# Designing a minibinder against a MafI family immunity protein

The target, a MafI family immunity protein from Hyphomicrobiales: MEIFENSEQAVDKLRATLAGKIPEKAIQESQYYSDHDEYALSLELLLWGAHNCDFIMDDEQNSILKYLRDVIEIESHIDTEFHYYFKLFI

The starting design, an 87-residue minibinder: MNKKELEAKLKKLKQIRHKVLKKRANEMKAADATFKAIAAKNSGGKLTPEQQALKNKIENTISDTPDEIMKPIKAEIKKTKEEIANA

In silico complex, binder last:
């Protein structure tokens, strides 16, 4: 399991693993929000991009999402339609 | 302004920045949802070439404008951070 120092690092890593695999618009938008300290919004845009192409997260990506679920208040920051990306670790 | 007052101002400016970016995110998702609904009504579940071109234009406009909508708040945040560093 990778160890992350904060939400920024975890979101940056997730974005890197998704680059070239989900719509580039989602990658670009996520990067812009991360550059402005909006890591929950940045994460939501990555999930939006993944959702739009029915992307299935791999083990590395699920490890990152498990961390992010623990450090971001998902219920208040992530639209309900994307919450299924976090339920694989129950 | 003293350092405490500048830090409170910076917090309010960051709240405004959040709202600007949240509004943009919602606009992008709403536009995408609209075109998905249109595609679902088409034979084959896809946008026509004309619909795809319109979607691309809207998405490019949104993608091309975040700096413009962010410019005033980013300038004020930068100025406030500089004032805190010099306080």
């Amino acid at each position: 399991m990778e160890i992350f120092e904060n939400s920024e690092q975890a979101v940056d890593k997730l974005r890197a693993t998704l680059a070239g695999k989900i719509p580039e618009k989602a990658i670009q938008e996520s990067q812009y929000y991360s550059d402005h300290d909006e890591y929950a919004l940045s994460l939501e845009l990555l999930l939006w991009g993944a959702h739009n192409c029915d992307f299935i997260m791999d083990d590395e990506q699920n490890s990152i999402l498990k961390y992010l679920r623990d450090v971001i208040e998902i219920e208040s920051h992530i639209d309900t339609e994307f919450h299924y990306y976090f339920k694989l670790f129950i | 302004m003293n350092k405490k007052e500048l830090e409170a101002k910076l917090k309010k400016l960051k709240q405004i920045r959040h709202k600007v970016l949240k509004k943009r995110a919602n606009e992008m998702k709403a536009a995408d949802a609209t075109f998905k609904a249109i595609a679902a009504k088409n034979s084959g579940g896809k946008l026509t070439p004309e619909q795809q071109a319109l979607k691309n234009k809207i998405e490019n406009t949104i993608s091309d404008t975040p700096d413009e909508i962010m410019k005033p708040i980013k300038a004020e945040i930068k100025k406030t951070k500089e004032e805190i560093a010099n306080a």

The largely helical target site offers aromatic rings (Tyr32, Tyr33, His36, Trp48), acids (Glu29, Asp37, Glu38, Glu44, Asp79), and Lys25, Leu41 and Asn52. The binder meets it with helix 1, which carries positions 17 to 36, and helix 2, which carries 59 to 74. All structures and outcomes here are computed, not measured. Each round makes swaps in the current lead, initially the starting design, and is compared with it.

## Arg17Gln/Arg24Trp

Is it true that Arg17Gln/Arg24Trp impairs recognition? No, predicted recognition holds steady, and the swaps are not kept. Gln17 retains the hydrogen bond to target His36's backbone, but the salt bridges from Arg17 to target Asp37 and Arg24 to target Glu29 disappear. New hydrogen bonds between helix 2's backbone and target Lys25 may compensate.

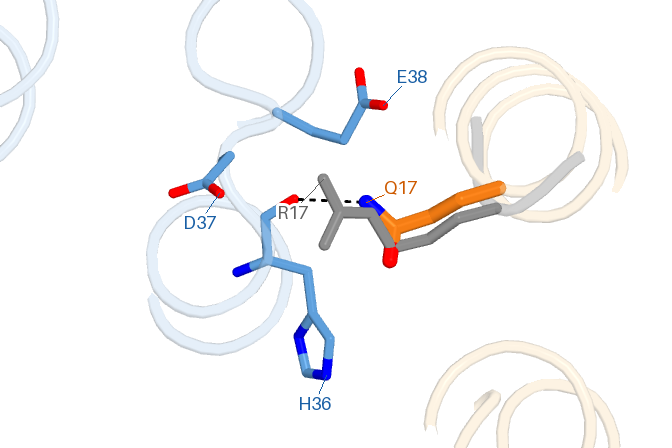
Arg17Gln beside target His36, Asp37 and Glu38, with the old side chain gray, the new one orange and target residues blue. These views use one predicted model apiece and draw its polar contacts as dashes; the description keeps to bonds found in a majority of the models.

## Pro66Leu

What change in binding does Pro66Leu bring? None, the prediction says, so proline stays. Neither side chain makes lasting contact with the target.

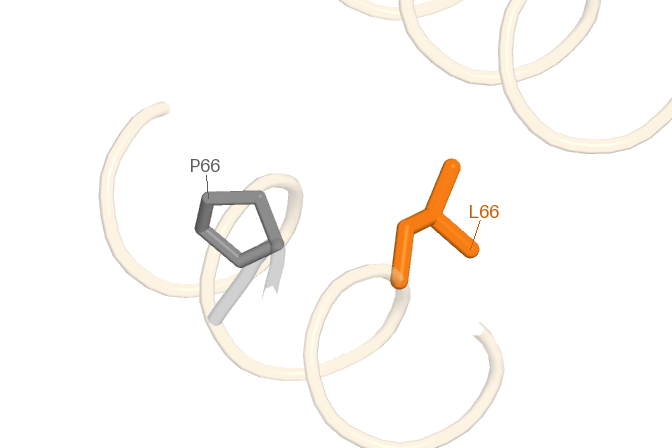
Pro66Leu, with the old binder overlaid on the new pose and no target residue near enough to draw.

## Leu21Lys/Arg24Gln

How does Leu21Lys/Arg24Gln affect the favourability of binding? It goes down in the model. Leu21 lies against target Tyr32, Tyr33 and Glu38. Both new side chains hydrogen-bond to target Tyr32, but the bridge to target Glu29 goes. Placing a charge among aromatic rings may add to the cost.

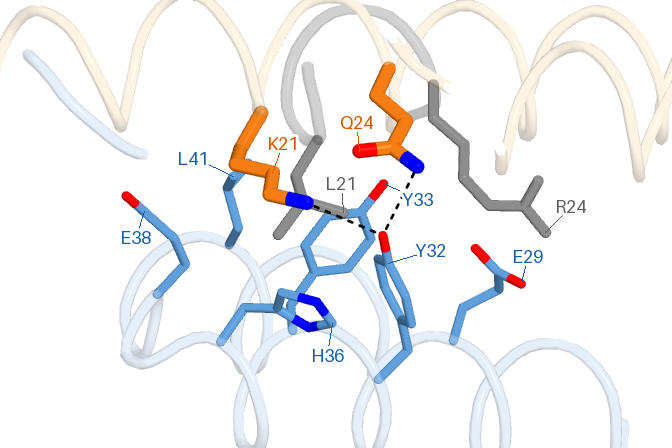
Leu21Lys/Arg24Gln among target Glu29, Tyr32, Tyr33, His36 and Glu38.

## Arg24Met/Lys29Glu/Glu59Ile

Does Arg24Met/Lys29Glu/Glu59Ile improve, impair or maintain binding? It likely impairs it severely, and no reliable bound arrangement emerges. Binder Lys29 had paired with target Glu44 and Asp79, so an acid there could be repelled, although the other swaps may share the blame.

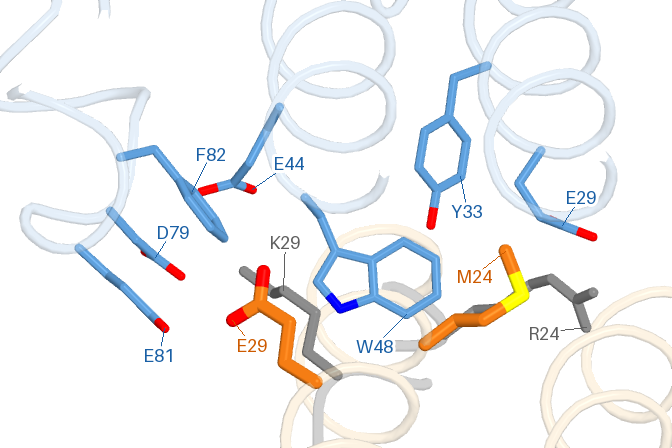
Lys29Glu and Arg24Met, with target Glu29, Glu44, Trp48 and Asp79.

## Arg24Tyr

Would Arg24Tyr impair recognition? Yes, predicted recognition weakens. Tyrosine gives up the salt bridge to target Glu29 and only grazes target Tyr33. This isolated swap suggests that arginine contributes here, even though tryptophan was tolerated alongside Gln17.

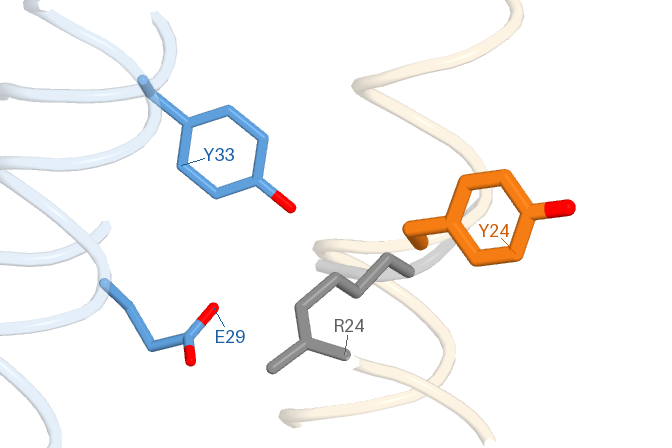
Arg24Tyr beside target Glu29 and Tyr33.

## Leu21Phe/Ile62Thr

What does Leu21Phe/Ile62Thr do to binding? Essentially nothing in the model, and the current lead stands. Phe21 keeps leucine's neighbours and adds target His36, so a larger nonpolar group seems to fit. Position 62 has no lasting contact either way.

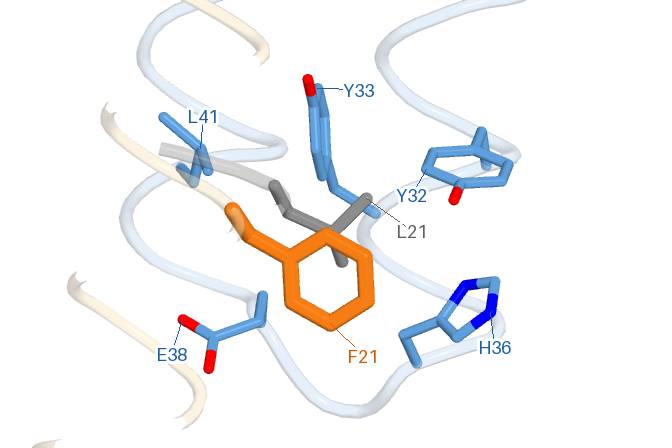
Leu21Phe near target Tyr32, Tyr33, His36 and Glu38.

## Asp32Tyr

Which way does Asp32Tyr move the favourability of binding? Up, by prediction, making this the current lead. The binder's tyrosine still rests on target Trp48 but loses aspartate's hydrogen bond to target Asn52. An aromatic ring may suit the tryptophan surface, though a new backbone hydrogen bond from binder Asp64 to target Lys25 could also help.

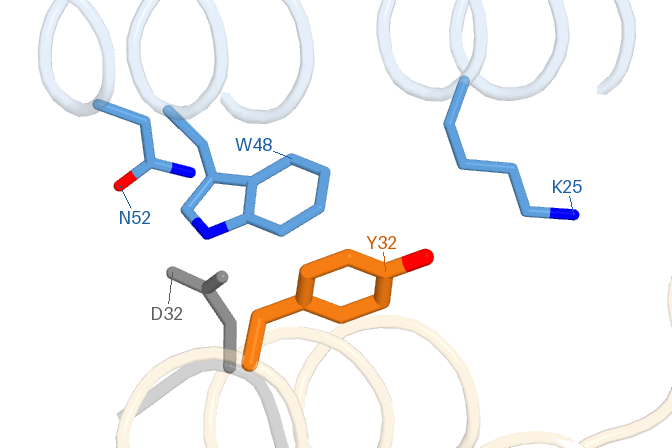
Asp32Tyr beside target Lys25, Trp48 and Asn52.

## Lys22Tyr/Arg24Lys

Is Lys22Tyr/Arg24Lys better, worse or neutral for binding? Likely much worse. Lys24 preserves the bridge to target Glu29, so that pairing alone is insufficient. Tyr22 hardly reaches target Leu41, where lysine had packed, and binder His18 loses that contact too. Either swap could be responsible.

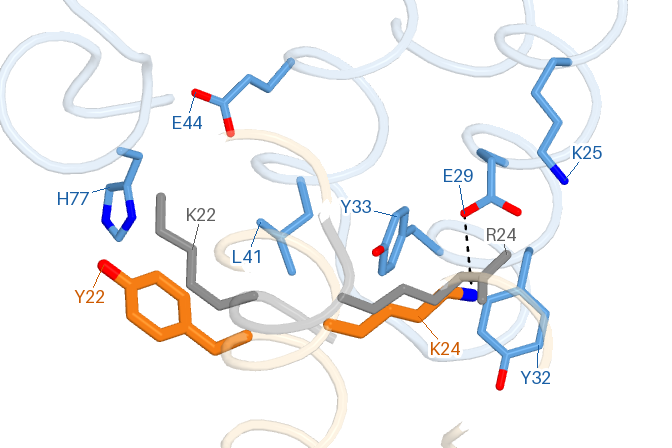
Lys22Tyr/Arg24Lys with target Glu29, Tyr32, Tyr33 and Leu41.

## Pro66Arg/Asp67Glu

Is recognition impaired by Pro66Arg/Asp67Glu? It is, according to the prediction. Proline in the current lead touches target Tyr32. Arg66 does too, while also bonding to target Glu29 and Tyr33, and Glu67 keeps the hydrogen bond to target Tyr32. These richer contacts do not explain the decline, though losses at binder Arg17 and Asp64 might.

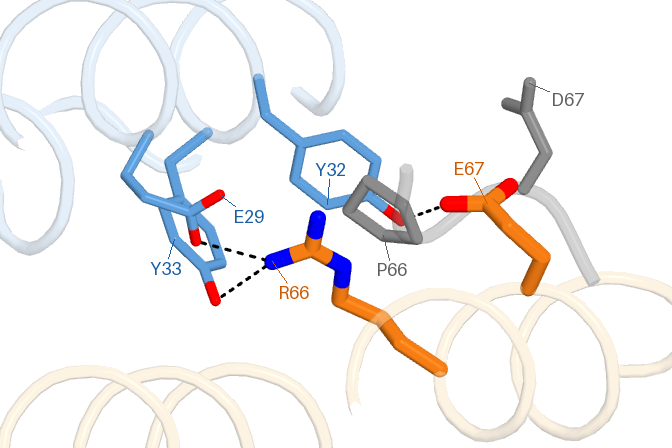
Pro66Arg/Asp67Glu near target Glu29, Tyr32 and Tyr33, with the old binder overlaid on the new pose.

## Tyr32Leu/Asp64Ala/Pro66Glu

What word sums up the effect of Tyr32Leu/Asp64Ala/Pro66Glu? Neutral, as computed, so the swaps are dropped. Leu32 covers target Trp48 and Asn52, suggesting that a ring is optional. Positions 64 and 66 lose their contacts with target Lys25 and Tyr32 at no evident net cost.

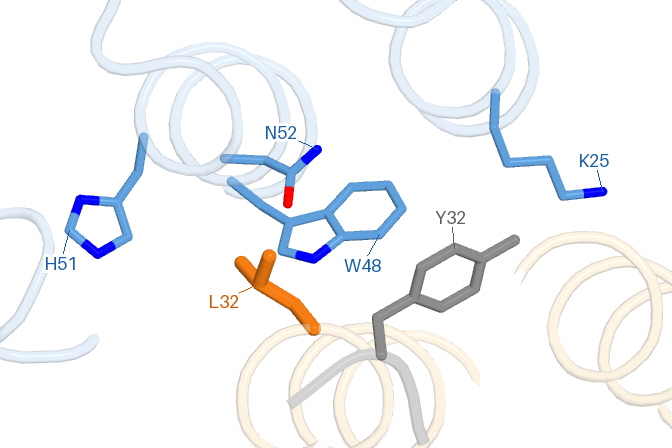
Tyr32Leu beside target Trp48 and Asn52.

## Arg24Gln/Asp64Phe/Pro66Phe

How favourable is binding after Arg24Gln/Asp64Phe/Pro66Phe? Far less so in the model. Gln24 again trades the bridge to target Glu29 for a hydrogen bond to target Tyr32. Neither phenylalanine finds a lasting partner, and binder Asp67 loses its hydrogen bond.

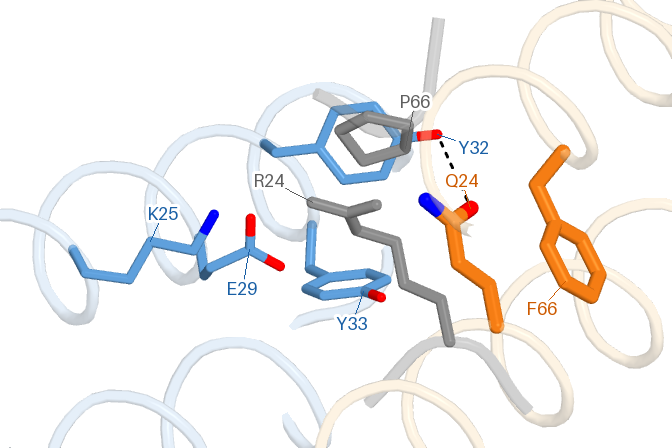
Arg24Gln and Pro66Phe with target Lys25, Glu29, Tyr32 and Tyr33.

## Arg24Asn/Met70Gln

Does Arg24Asn/Met70Gln help, hurt or preserve binding? It likely hurts greatly. The short, neutral Asn24 hydrogen-bonds to target Tyr33 but abandons target Glu29. Gln70 replaces methionine's packing against target Tyr32 and His36 with a hydrogen bond to that tyrosine. The new bonds seem a poor exchange.

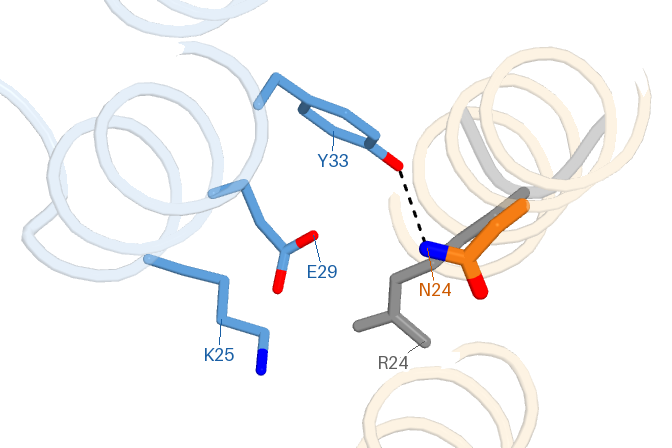
Arg24Asn near target Lys25, Glu29 and Tyr33.

## Leu21Glu/Arg24Asp

Is it true that Leu21Glu/Arg24Asp impairs recognition? Yes, predicted recognition falls sharply, and no dependable pose remains. The old side chains touched target Glu38 and Glu29 respectively, so repulsion between acids is a plausible cause.

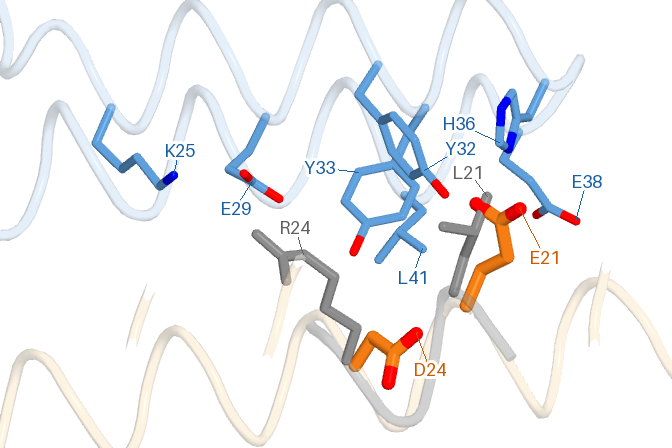
Leu21Glu/Arg24Asp with target Glu29, Tyr32, Tyr33 and Glu38.

## Met28Tyr/Tyr32Lys/Lys74Arg

In brief, what follows from Met28Tyr/Tyr32Lys/Lys74Arg? A steep predicted decline. Tyr28 keeps methionine's contacts with target Lys25 and Glu29 but loses target Trp48, which Lys32 still touches. Arg74 holds target His36 as lysine did. Poorer coverage of the tryptophan may matter, but no swap is isolated.

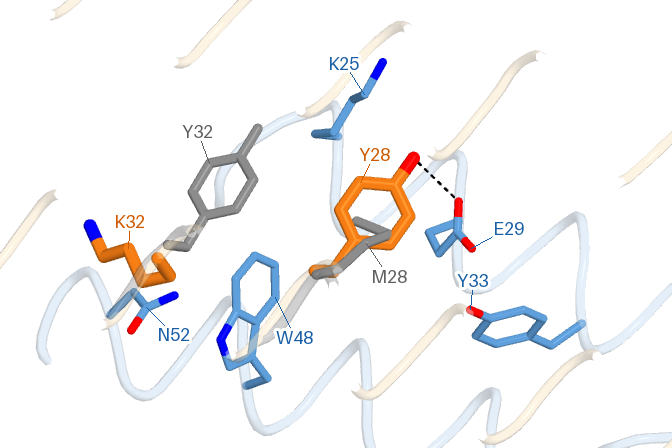
Met28Tyr and Tyr32Lys near target Lys25, Glu29 and Trp48.

## Arg17Thr/Lys29Leu

What happens to the favourability of binding with Arg17Thr/Lys29Leu? The computed favourability drops a long way. Thr17 loses both the backbone hydrogen bond to target His36, which glutamine had kept, and the bridge to target Asp37. Leu29 stays against target Trp48 and Phe82 but cannot form lysine's bridges to target Glu44 and Asp79.

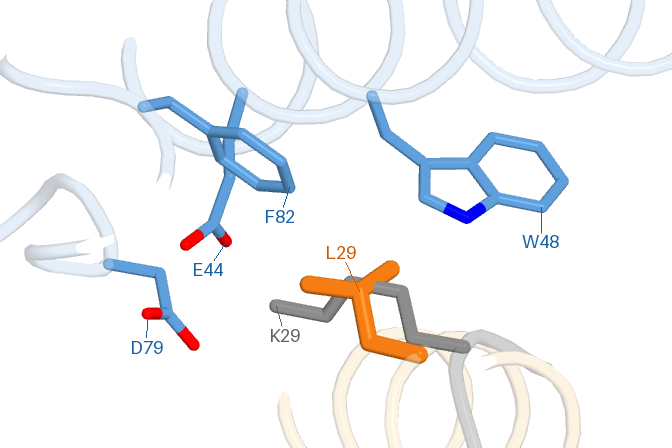
Lys29Leu among target Glu44, Trp48, Asp79 and Phe82.

## Lys29Met/Tyr32Asp/Met70Val

Does Lys29Met/Tyr32Asp/Met70Val improve, impair or maintain binding? It likely improves it, and becomes the current lead. Met29 gives up lysine's bridges and settles against target Leu45 and Trp48, perhaps helped by its flexible, nonpolar chain. The restored Asp32 still touches target Trp48, Val70 only brushes target His36, and binder Arg17 switches from target Asp37 to Glu38. The credit cannot be divided, but the bridges at position 29 appear dispensable.

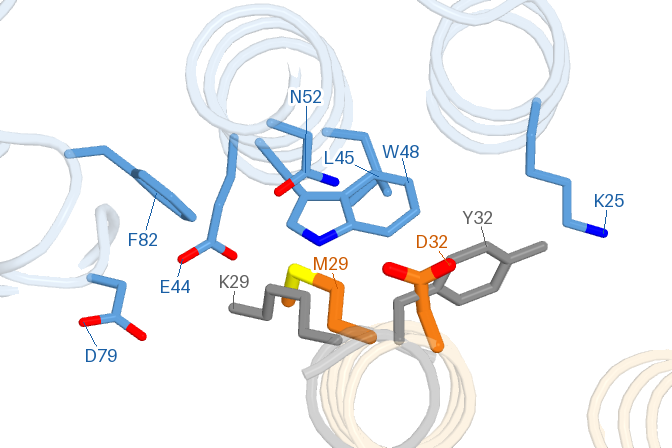
Lys29Met and Tyr32Asp near target Glu44, Leu45, Trp48 and Asp79.

## Arg24Leu/Lys36Arg/Glu59Asp

Would Arg24Leu/Lys36Arg/Glu59Asp impair recognition? Yes, heavily, by prediction. Leu24 loses arginine's bonds to target Glu29 and Tyr33, and the shorter Asp59 loses the salt bridge glutamate now makes with target Lys25. Arg36's closer contact with target Asn52 apparently cannot compensate.

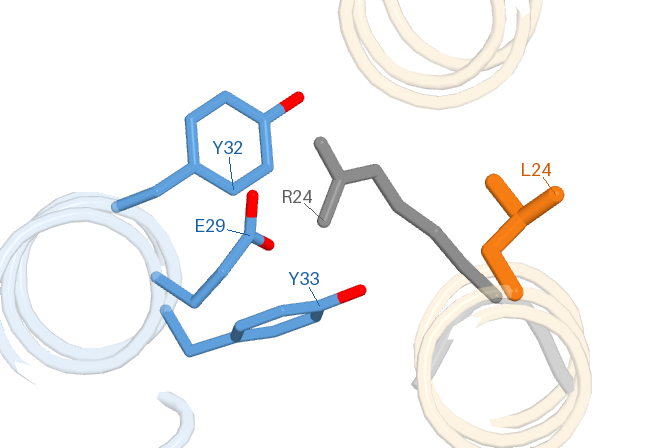
Arg24Leu beside target Glu29, Tyr32 and Tyr33.

## Arg17Leu/Glu59Gln

Which word describes binding after Arg17Leu/Glu59Gln? Weaker, in the model. Leu17 loses hold of target His36, Asp37 and Glu38, while neutral Gln59 cannot form the salt bridge to target Lys25. Either loss could account for the result.

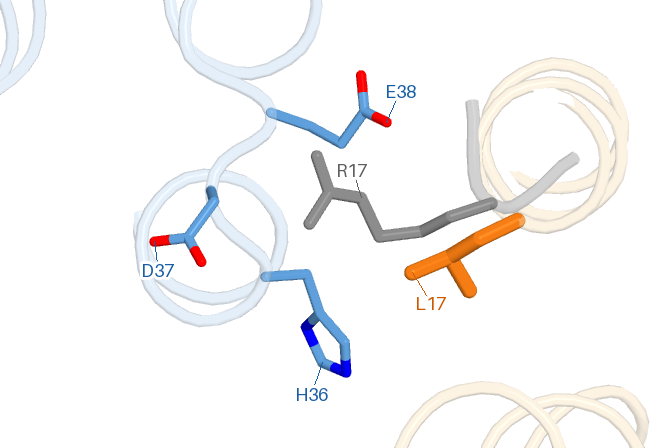
Arg17Leu near target His36, Asp37 and Glu38.

## Asn60Ala/Pro66Tyr

How does Asn60Ala/Pro66Tyr affect the favourability of binding? It rises in the prediction, and both swaps are kept. Neither position makes lasting target contact before or after, so the contacts offer no explanation. Alanine's preference for helices might steady helix 2, but that is conjecture.

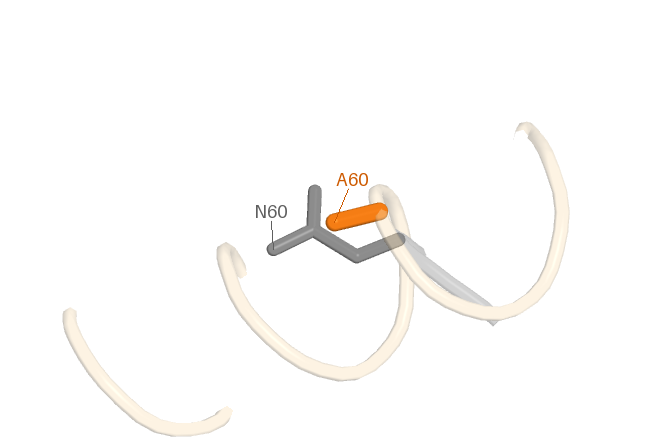
Asn60Ala, with no target residue near enough to draw.

## What this target wants

The best design carries Lys29Met/Asn60Ala/Pro66Tyr/Met70Val, with position 32 back to aspartate. Its modelled interface is confident, and its predicted binding is far better than the starting design's.

Its sequence: MNKKELEAKLKKLKQIRHKVLKKRANEMMAADATFKAIAAKNSGGKLTPEQQALKNKIEATISDTYDEIVKPIKAEIKKTKEEIANA

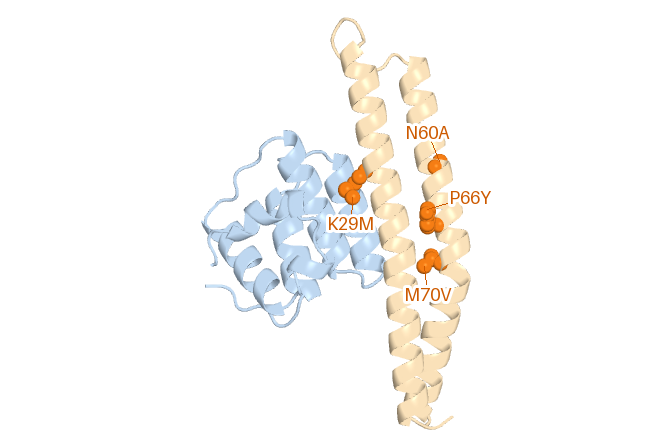
The final complex, with the target pale blue, the binder pale orange and side chains that differ from the start as orange spheres.

The predictions favor a helix 1 that presents long, basic side chains to the target's acids. Arg24 is the best-supported choice, pairing with target Glu29 and lying against target Tyr32 and Tyr33. Position 17 seems to need a long hydrogen-bond donor for target His36's backbone, and arginine also reaches target Glu38. His18 contacts target Glu38 and Leu41, while Lys22 now bridges to target Glu44 and Asp79.

Against the target's rings, they favor leucine or phenylalanine at 21, a small Ala25 beside target Tyr33, and Met29 on target Trp48. Position 32 accepts aspartate, tyrosine or leucine, depending on context. Helix 2 supports the interface through Glu59 to target Lys25, Asp67 to target Tyr32, and Lys74 to target His36.

They disfavor acids at binder positions 21, 24 and 29, threonine or leucine at 17, and shortening or neutralizing Glu59, although all these were tested only in combination. Extra contacts alone do not guarantee better predicted binding.